# Mutating a minibinder against a YtkA-like domain

The target was a YtkA-like domain-containing protein from Actinomycetota: MKRLVPLVAAVAALLSAGSAQAVPSGCWATVGLSSLPTGLEAGRPWLVTVRVLQHGRTPLADAKPEIRIRKAAGRVTVFRGRPTAAVGSYSFRVVFPAAGRWTFTVYDGFVPNCAAEHTFKPVMVAPADLAP

The starting design was a 79-residue minibinder: MSYRVEFLSEEAREFVEEVAAETGDRLGLDSVEEFREWLAEMYLAFPEPPPDEIPVSIPRPDDGSNYVVRFEGLRVVEA

Predicted complex (target, then binder):
Amino acid sequence: MKRLVPLVAAVAALLSAGSAQAVPSGCWATVGLSSLPTGLEAGRPWLVTVRVLQHGRTPLADAKPEIRIRKAAGRVTVFRGRPTAAVGSYSFRVVFPAAGRWTFTVYDGFVPNCAAEHTFKPVMVAPADLAP
Amino acid sequence: MSYRVEFLSEEAREFVEEVAAETGDRLGLDSVEEFREWLAEMYLAFPEPPPDEIPVSIPRPDDGSNYVVRFEGLRVVEA
């Protein structure tokens, strides 16, 4: 009696199988830079390519990445990336307007609910040369 | 066709091993050797020659912060 009940319980257990337990995915991206802004003078452009890869592997063709710079407690200045011929790679022209110690971050521009801000080490920007 | 990352110091190697241990699971990489190949592939995807260092940000899973990796003492070479 009740042999059918055990079969139903076994089916219910299959529904709860830990197939959803792995956490390898999620909406996050890695950011790689083609250079760092070392040796720059104020007002001189830093030309850099930013590569945005979902999970370090899949190029994000429709990302809207930004480079954000800030000196001390000053205002944040935003530079927007332009797509390149290489999918997931975005070109930037970044200008530090004053000498000193600047922080910069890369906003990866992955879809709005997934996008993250990536903080890199501060950079020292040299004074611009002054003509007499 | 095949590229690898060379370590120019033991300190650089140890740092990469530490990063691989912390991030390899998220990247689906099971060894330091696979992590090195991953770095080389990412570098070669840039439109320009790779620099002396590889500035990469890999997000941490637990609080949304980023594990920023800057691999000093590396170079990418043909295998």

The site combined target strands, including Ala29 to Leu33 and Glu117 to Thr119, with loop residues such as Trp28, Ser34, Leu36 and Phe120. The binder's second strand ran alongside the target's Val31 and Leu33, joined to them by backbone hydrogen bonds. Its third strand lay against His118 and Phe120, while its helices reached Trp28, Gly56 and Arg51.

All structures and binding outcomes here rest on computation, and none was measured. Each trial was made from, and compared with, the best design so far, called the baseline.

## Trial 1: R26P/S57T

Under R26P/S57T, interaction with the target was predicted to be disfavoured, and the baseline stayed. In the binder's first helix, Arg26 had rested against the target's Trp28. In its second strand, Ser57 had paired backbones with the target's Val31, hydrogen-bonded to His118 and touched Phe120. The variant had no reliable pose. Proline can disrupt a helix and threonine needs more room than serine, but this trial could not separate the two effects.

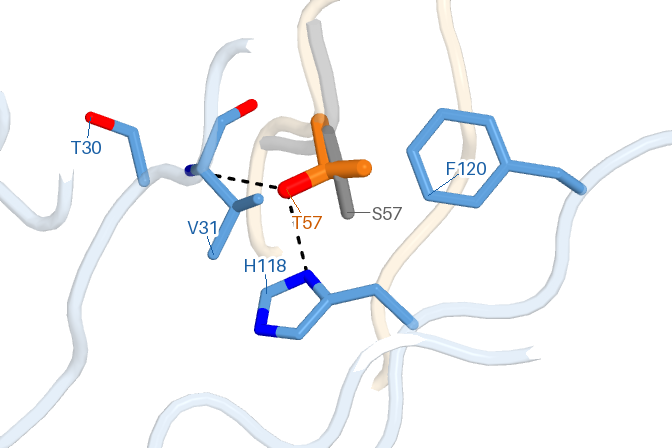
S57T near the target's Thr30, Val31, His118 and Phe120, with the old side chain gray, the new one orange and target residues blue. Throughout, dashed lines are the polar contacts of just the one model drawn; the discussion ignores those that don't recur across predictions.

## Trial 2: E48I/P55K

In the model, E48I/P55K appeared to leave the binder worse at binding, so it was dropped. The binder's loop residue Glu48 had only grazed the target's Ser34. Its Pro55, in the second strand, had made a backbone hydrogen bond with the target's Leu33 and nestled against Leu33, Leu36 and Phe120. The variant could not be placed with confidence. A charged lysine may suit that hydrophobic patch poorly, though Ile48 could also have contributed.

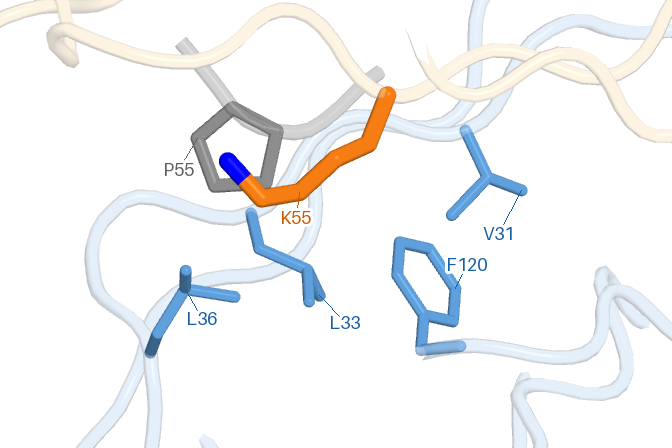
P55K beside the target's Val31, Leu33, Leu36 and Phe120.

## Trial 3: I54V

Per the model, binding after I54V moved neither up nor down appreciably, and the baseline was retained. Ile54, in the binder loop leading into the second strand, had no consistent target contact. The smaller valine brushed the target's Leu33 and Ser34, while the pose shifted and the binder's Glu53 lost its packing against Leu36. These small changes may have offset each other.

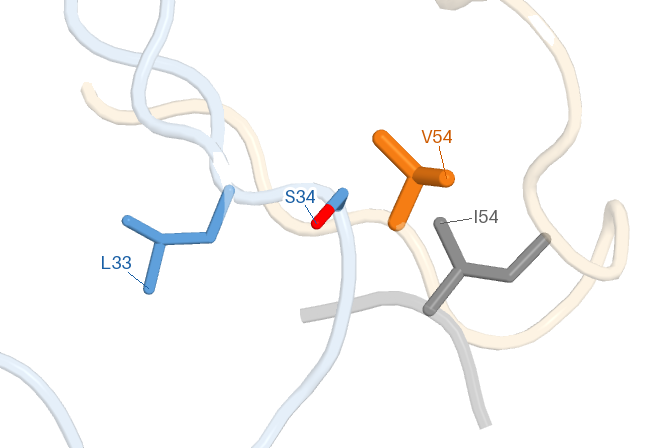
I54V next to the target's Leu33 and Ser34.

## Trial 4: S57T

The S57T variant, modelled with the target, was seemingly a weaker binder and was set aside. With no dependable pose, the serine's contacts with the target's Val31, His118 and Phe120 could no longer be confirmed. Threonine keeps the hydroxyl and generally suits strands, so its extra methyl group was the likely problem, suggesting a tight space. This mutation alone was enough for a setback like that of trial 1, leaving the effect of R26P unknown.

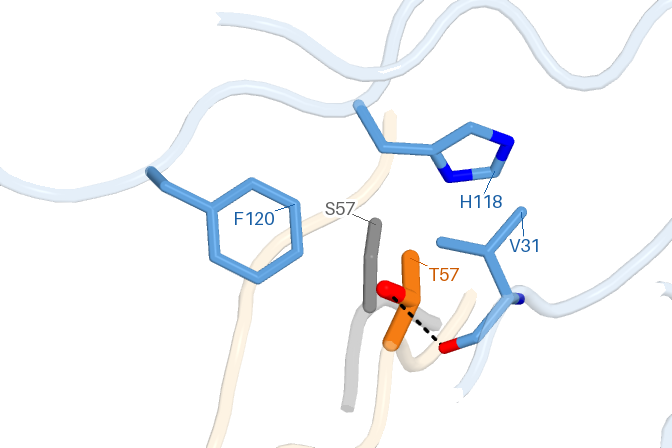
S57T among the target's Val31, His118 and Phe120.

## Trial 5: P59W/N66Q

For P59W/N66Q, predicted affinity was far lower than the baseline's, and neither mutation was kept. The binder's Pro59, in the second strand, had fitted against the target's Trp28, Ala29, Thr30 and His118. Asn66, in the third strand, had hydrogen-bonded to the target's His118 and the backbone of Glu117. No trustworthy pose emerged. Tryptophan may have overfilled the proline's niche, or the longer glutamine may have misplaced its amide.

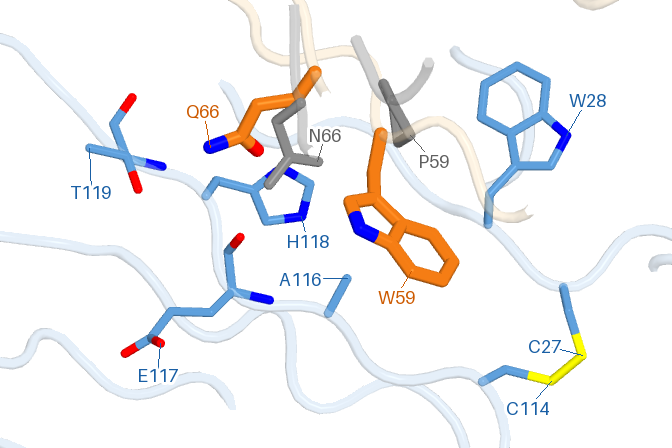
P59W/N66Q with nearby target residues, including Trp28, Glu117, His118 and Thr119.

## Trial 6: W38N

With W38N, the computed interaction was less favourable, leaving the baseline unchanged. Trp38, on the binder's second helix, had covered the target's Thr30 and Gly56 and hydrogen-bonded to the Gly56 backbone. The variant's placement was uncertain. Asparagine can also donate a hydrogen bond, but it probably lacked the reach and broad surface that let an indole ring lie against a glycine.

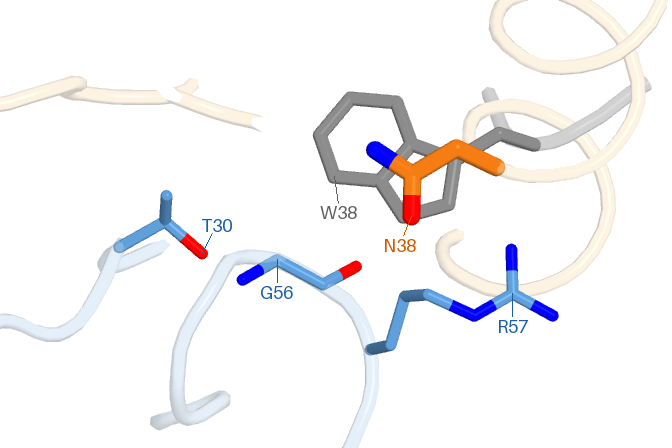
W38N facing the target's Thr30, Gly56 and Arg57.

## Trial 7: A21E/R26Q

A21E/R26Q appeared, in the model, to make the binder worse at engaging the target, and the pair was discarded. Both positions lay in the binder's first helix, where Ala21 had no lasting target contact and Arg26 leaned on the target's Trp28. The variant gave no convincing pose, so the contacts could not show which mutation was responsible.

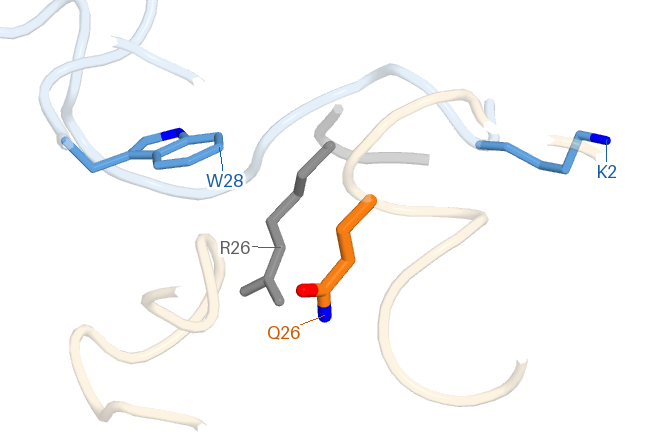
R26Q with the target's Lys2 and Trp28.

## Trial 8: R26L/S57Q

Modelled binding after R26L/S57Q moved sharply downward, and the baseline stood. Leucine replaced the binder's arginine beside the target's Trp28, and glutamine replaced its serine beside His118 and Phe120. No reliable complex was obtained. Crowding at position 57 would fit both this result and S57T, although Leu26 may have shared the blame.

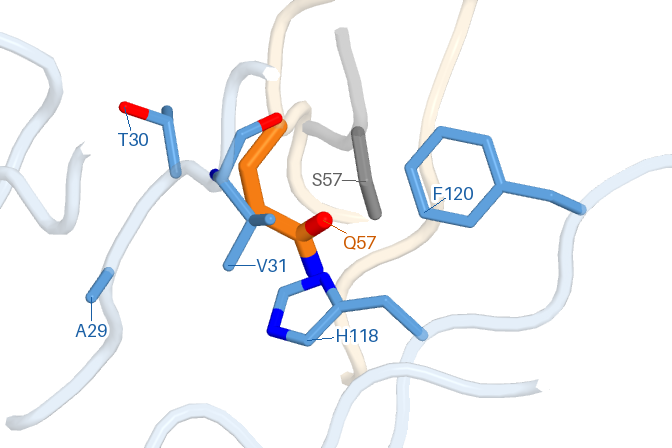
S57Q, with the variant laid onto the baseline's pose, near the target's Ala29, Thr30, Val31, His118 and Phe120.

## Trial 9: R26K/E53D

The modelled R26K/E53D variant was seemingly no different as a binder and was not adopted. Both mutations preserved charge while shortening a side chain. Packing by the binder's Arg26 on the target's Trp28 gave way to glancing lysine contacts with Pro24, Ser25 and Trp28. The binder's Asp53 only skimmed Ser34 and Leu36, whereas glutamate had packed against Leu36. Meanwhile, the binder's Met42 gained contact with the target's Leu53, perhaps compensating.

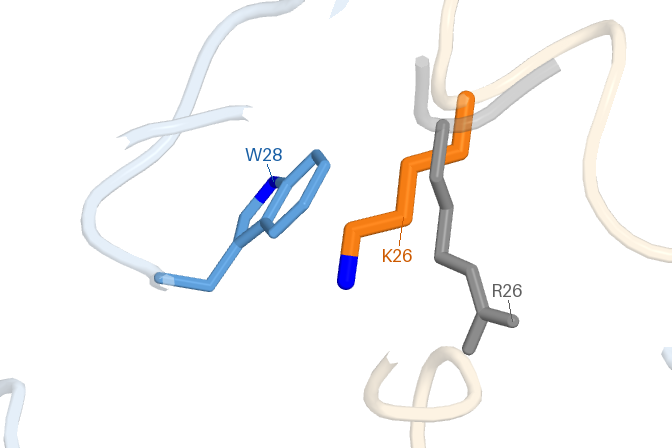
R26K beside the target's Trp28, with the baseline binder laid onto the variant's pose.

## Trial 10: R26Q/P55A

Predicted affinity for R26Q/P55A was far higher, and this variant became the baseline. The binder's Gln26 still lay against the target's Trp28. Ala55 kept the backbone hydrogen bond with Leu33 and the packing on Leu36, but gave up proline's packing on Leu33 and Phe120. Elsewhere, the binder's Met42 met the target's Leu53, its Glu53 came off Leu36, and its Arg70 no longer sat close to the like-charged Lys121.

Unlike proline, alanine has a backbone NH and readily adopts strand geometry, which may have eased pairing without adding bulk. Still, neither mutation was tested alone, and R26Q had also been part of the weaker-ranked pair in trial 7, so the credit remained shared.

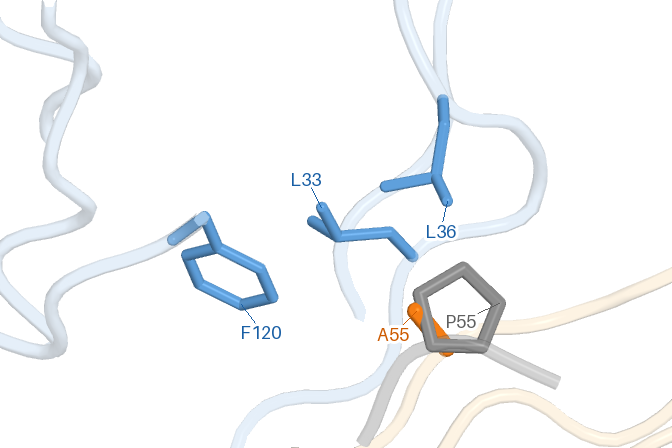
P55A against the target's Leu33, Leu36 and Phe120.

## Trial 11: E53K/N66E

Under E53K/N66E, the interaction was predicted to be favoured, and both mutations were carried forward. In the baseline, the binder's Glu53 had merely brushed the target's Ser34, whereas Lys53 formed a backbone-to-backbone hydrogen bond with Leu36. The binder's Asn66 had by then been packing against His118 and bonding to the Thr119 backbone. Glu66 kept both contacts and added packing on Thr119.

The binder's Trp38 also regained packing on Thr30 and Gly56, and its Ile54 settled against Ser34, though Pro47 left the target's Thr49. Since the new hydrogen bond used backbone atoms, a better-seated loop is a plausible explanation, but the two mutations' shares were unresolved.

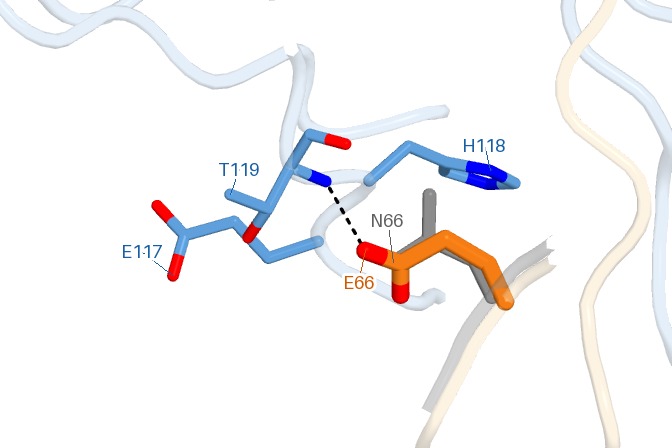
N66E alongside the target's Glu117, His118 and Thr119.

## Trial 12: F46E

In the model, F46E left the binder much worse at binding, and it was rejected. Phe46, in the loop after the binder's second helix, had spread across the target's Gly32, Leu33, Ser34, Thr49 and Arg51. Glutamate held no stable contact, even with the positive Arg51. The pose shifted, and although the binder's Ala55 reached Phe120, its Ala45 lost Arg51 and its Glu66 lost packing on Thr119. This surface apparently needed a broad nonpolar ring more than a complementary charge.

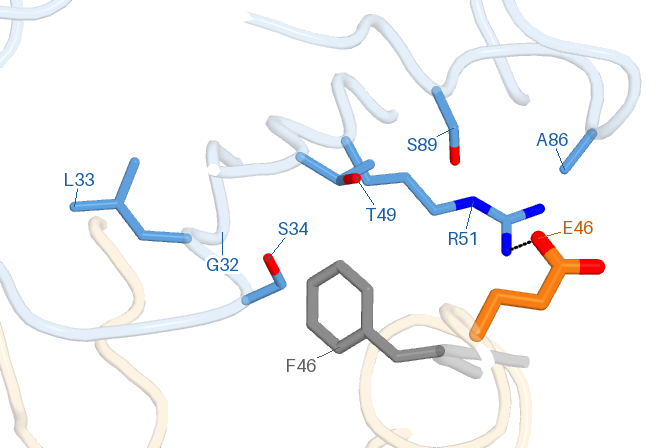
F46E with target residues including Gly32, Leu33, Ser34, Thr49 and Arg51.

## Trial 13: A45W

Per the model, binding after A45W fell steeply, so the baseline held. Like alanine, tryptophan at this spot in the binder's second helix packed against the target's Arg51. The binder's Pro47 regained Thr49, but its Trp38 lost packing on Thr30 and Gly56, and its Glu66 lost His118. The larger side chain may have propped the helix away from the target, at a cost to distant contacts.

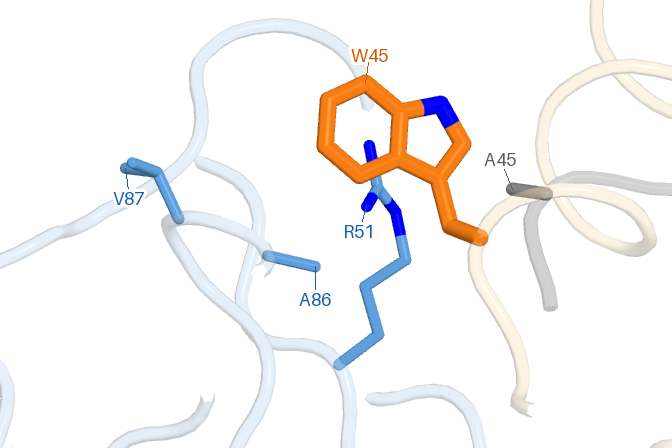
A45W near the target's Arg51, Ala86 and Val87.

## Trial 14: D25H/V68F

Modelled in complex, D25H/V68F was seemingly a much weaker binder and went no further. Position 25, in the binder's first helix, had no regular target contact as either aspartate or histidine. In the third strand, Phe68 kept valine's contact with the target's Phe120 and added Leu36. However, the pose moved, and the binder's Leu27 lost packing on Trp28, as did its Trp38 on Thr30 and Gly56. The bigger ring may have tilted the binder, though an indirect effect of His25 could not be excluded.

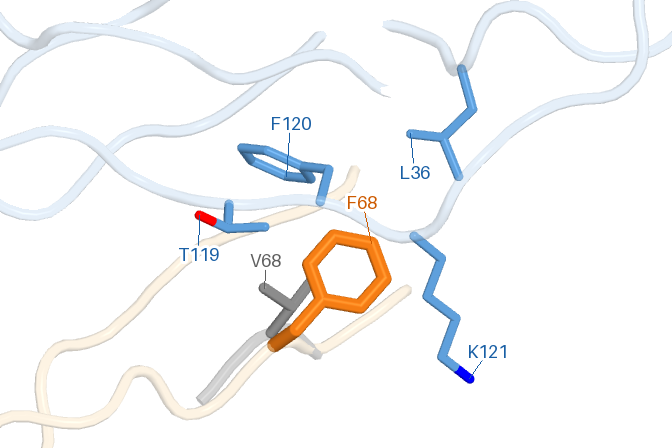
V68F beside the target's Leu36, Thr119, Phe120 and Lys121.

## Trial 15: I54V

This time, I54V gave a higher predicted affinity and joined the baseline. The binder's Val54 packed against the target's Ser34 just as isoleucine had, while its neighbours Pro50 and Lys53 both gained contact with Ser35. Removing one carbon may have let the loop sit closer. The same mutation had been roughly neutral in trial 3, when Ile54 made no consistent contact, so its value apparently depended on the intervening mutations.

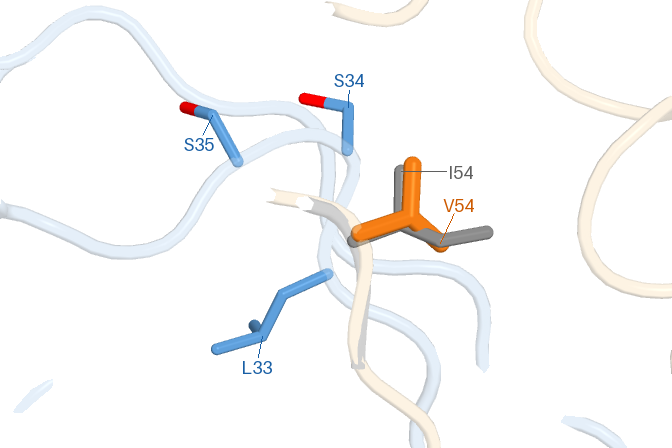
I54V against the target's Leu33, Ser34 and Ser35.

## Trial 16: V56M

With V56M, the interaction was predicted to be strongly disfavoured, and valine was retained. The binder's Val56 had only lightly touched the target's Val31 and Gly32, yet the variant had no credible pose. Such faint contacts did not explain the size of the loss. One possibility is that valine, which favours strands, supported the shape of the segment pairing with the target.

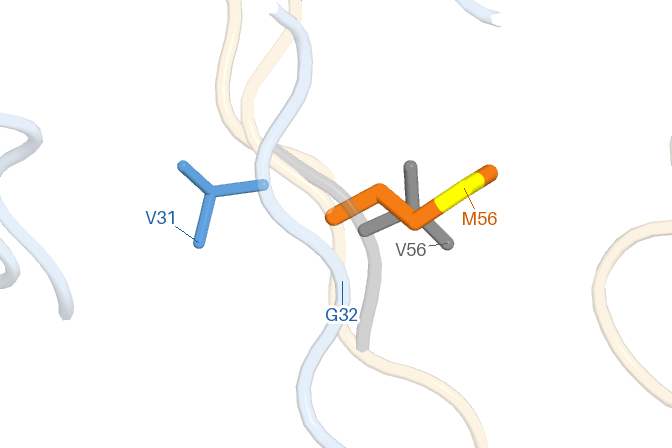
V56M next to the target's Val31 and Gly32.

## Trial 17: L27W

In this model, L27W appeared to make binding far worse, and it was not kept. Leu27, in the binder's first helix, had packed against the target's Trp28 and hydrogen-bonded through its backbone to Arg57. The variant could not be positioned reliably. Tryptophan is hydrophobic too, but its rigid double ring may have been too large to preserve that arrangement.

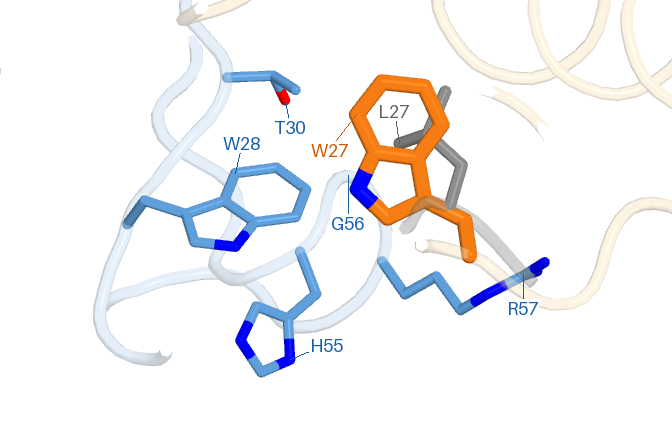
L27W, with the variant laid onto the baseline's pose, near the target's Trp28, Thr30, His55, Gly56 and Arg57.

## Trial 18: E66K

Computed binding after E66K moved far downward, and glutamate stayed. The binder's Lys66 still touched the target's His118 but lost both the packing on Thr119 and the hydrogen bond to its backbone. The binder's Trp38 and Pro50 also lost packing, which new contacts from its Pro47 and Ala55 did not make up for. Asparagine and glutamate each offer a side-chain oxygen that can accept a hydrogen bond, and lysine's lack of one may explain the loss.

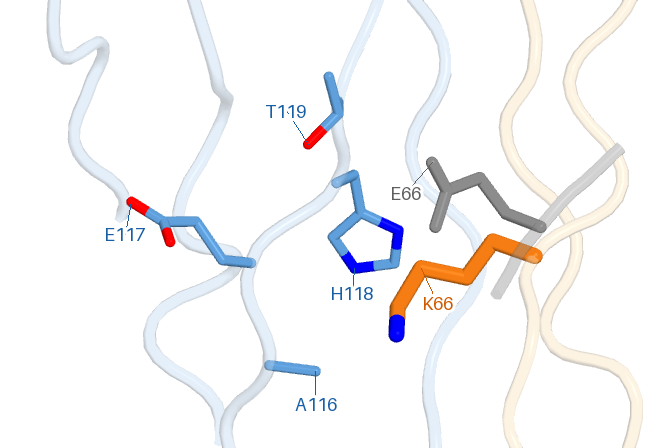
E66K alongside the target's Ala116, Glu117, His118 and Thr119.

## Trial 19: V54Y

The V54Y variant, as modelled, was seemingly a far weaker binder and was set aside. The binder's Tyr54 kept the contact with the target's Ser34 and added Leu33, but its Pro50 lost Ser35. That modest change did not fully account for so large a drop. Together with trial 15, it suggested that this loop sat best with a compact side chain at position 54.

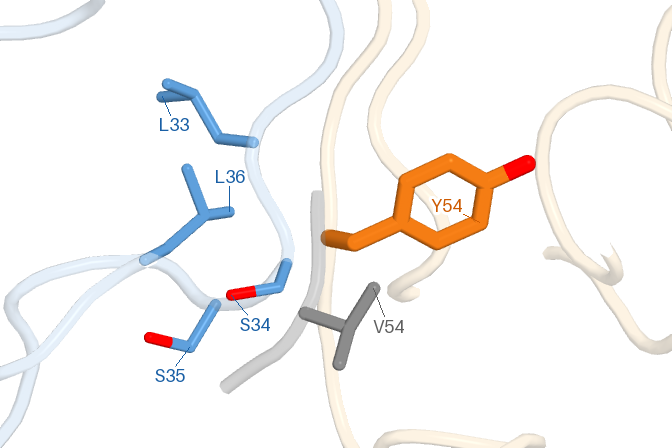
V54Y with the target's Leu33, Ser34, Ser35 and Leu36.

## The final design

The best design overall came from trial 15 and carried R26Q/E53K/I54V/P55A/N66E: MSYRVEFLSEEAREFVEEVAAETGDQLGLDSVEEFREWLAEMYLAFPEPPPDKVAVSIPRPDDGSEYVVRFEGLRVVEA

It was predicted to bind far better than the starting design, with a confidently modelled interface. The binder's Lys53 now also hydrogen-bonded to the target's Thr38. Its Arg70 was again close to the target's Lys121, so relief of that like-charge pairing had not lasted.

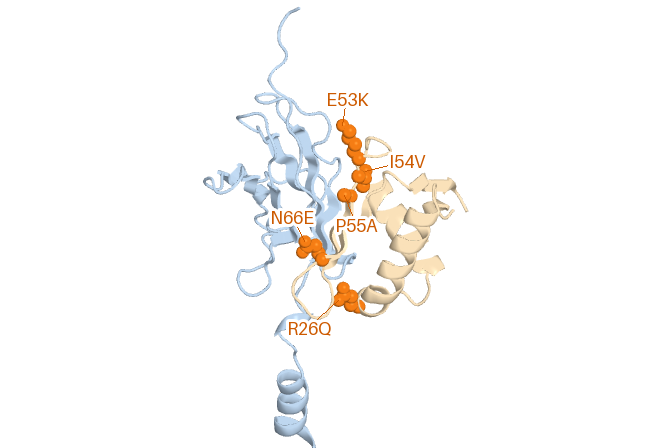
The whole final complex, with the target pale blue, the binder pale orange and side chains that differ from the start shown as orange spheres.

## What this target wants from a binder

The predictions favoured a binder strand paired with the target's Val31 and Leu33 and lined with compact residues: alanine at 55, valine at 56, serine at 57 and proline at 59. Serine's small hydroxyl side chain suited His118. In the preceding loop, Val54 and Lys53 accompanied a close fit along the target's Ser34 to Thr38.

Large aromatic residues were favoured at two binder positions, with Trp38 over the target's Thr30 and Gly56, and Phe46 over the surface between Gly32 and Arg51. Binder position 66 did best with a hydrogen-bond acceptor near the Thr119 backbone. Gln26 and Leu27 covered the target's Trp28, and Val68 met Phe120, although the evidence at 26, 53, 55, 59 and 68 came only from paired mutations.

The predictions argued against polar replacements for the two aromatics, lysine at 66, and added bulk at 27, 45, 54, 56 or 57, and possibly at 59 and 68. Larger side chains sometimes gained a local contact while the design as a whole ranked lower, so the models favoured mutations that kept the entire interface seated.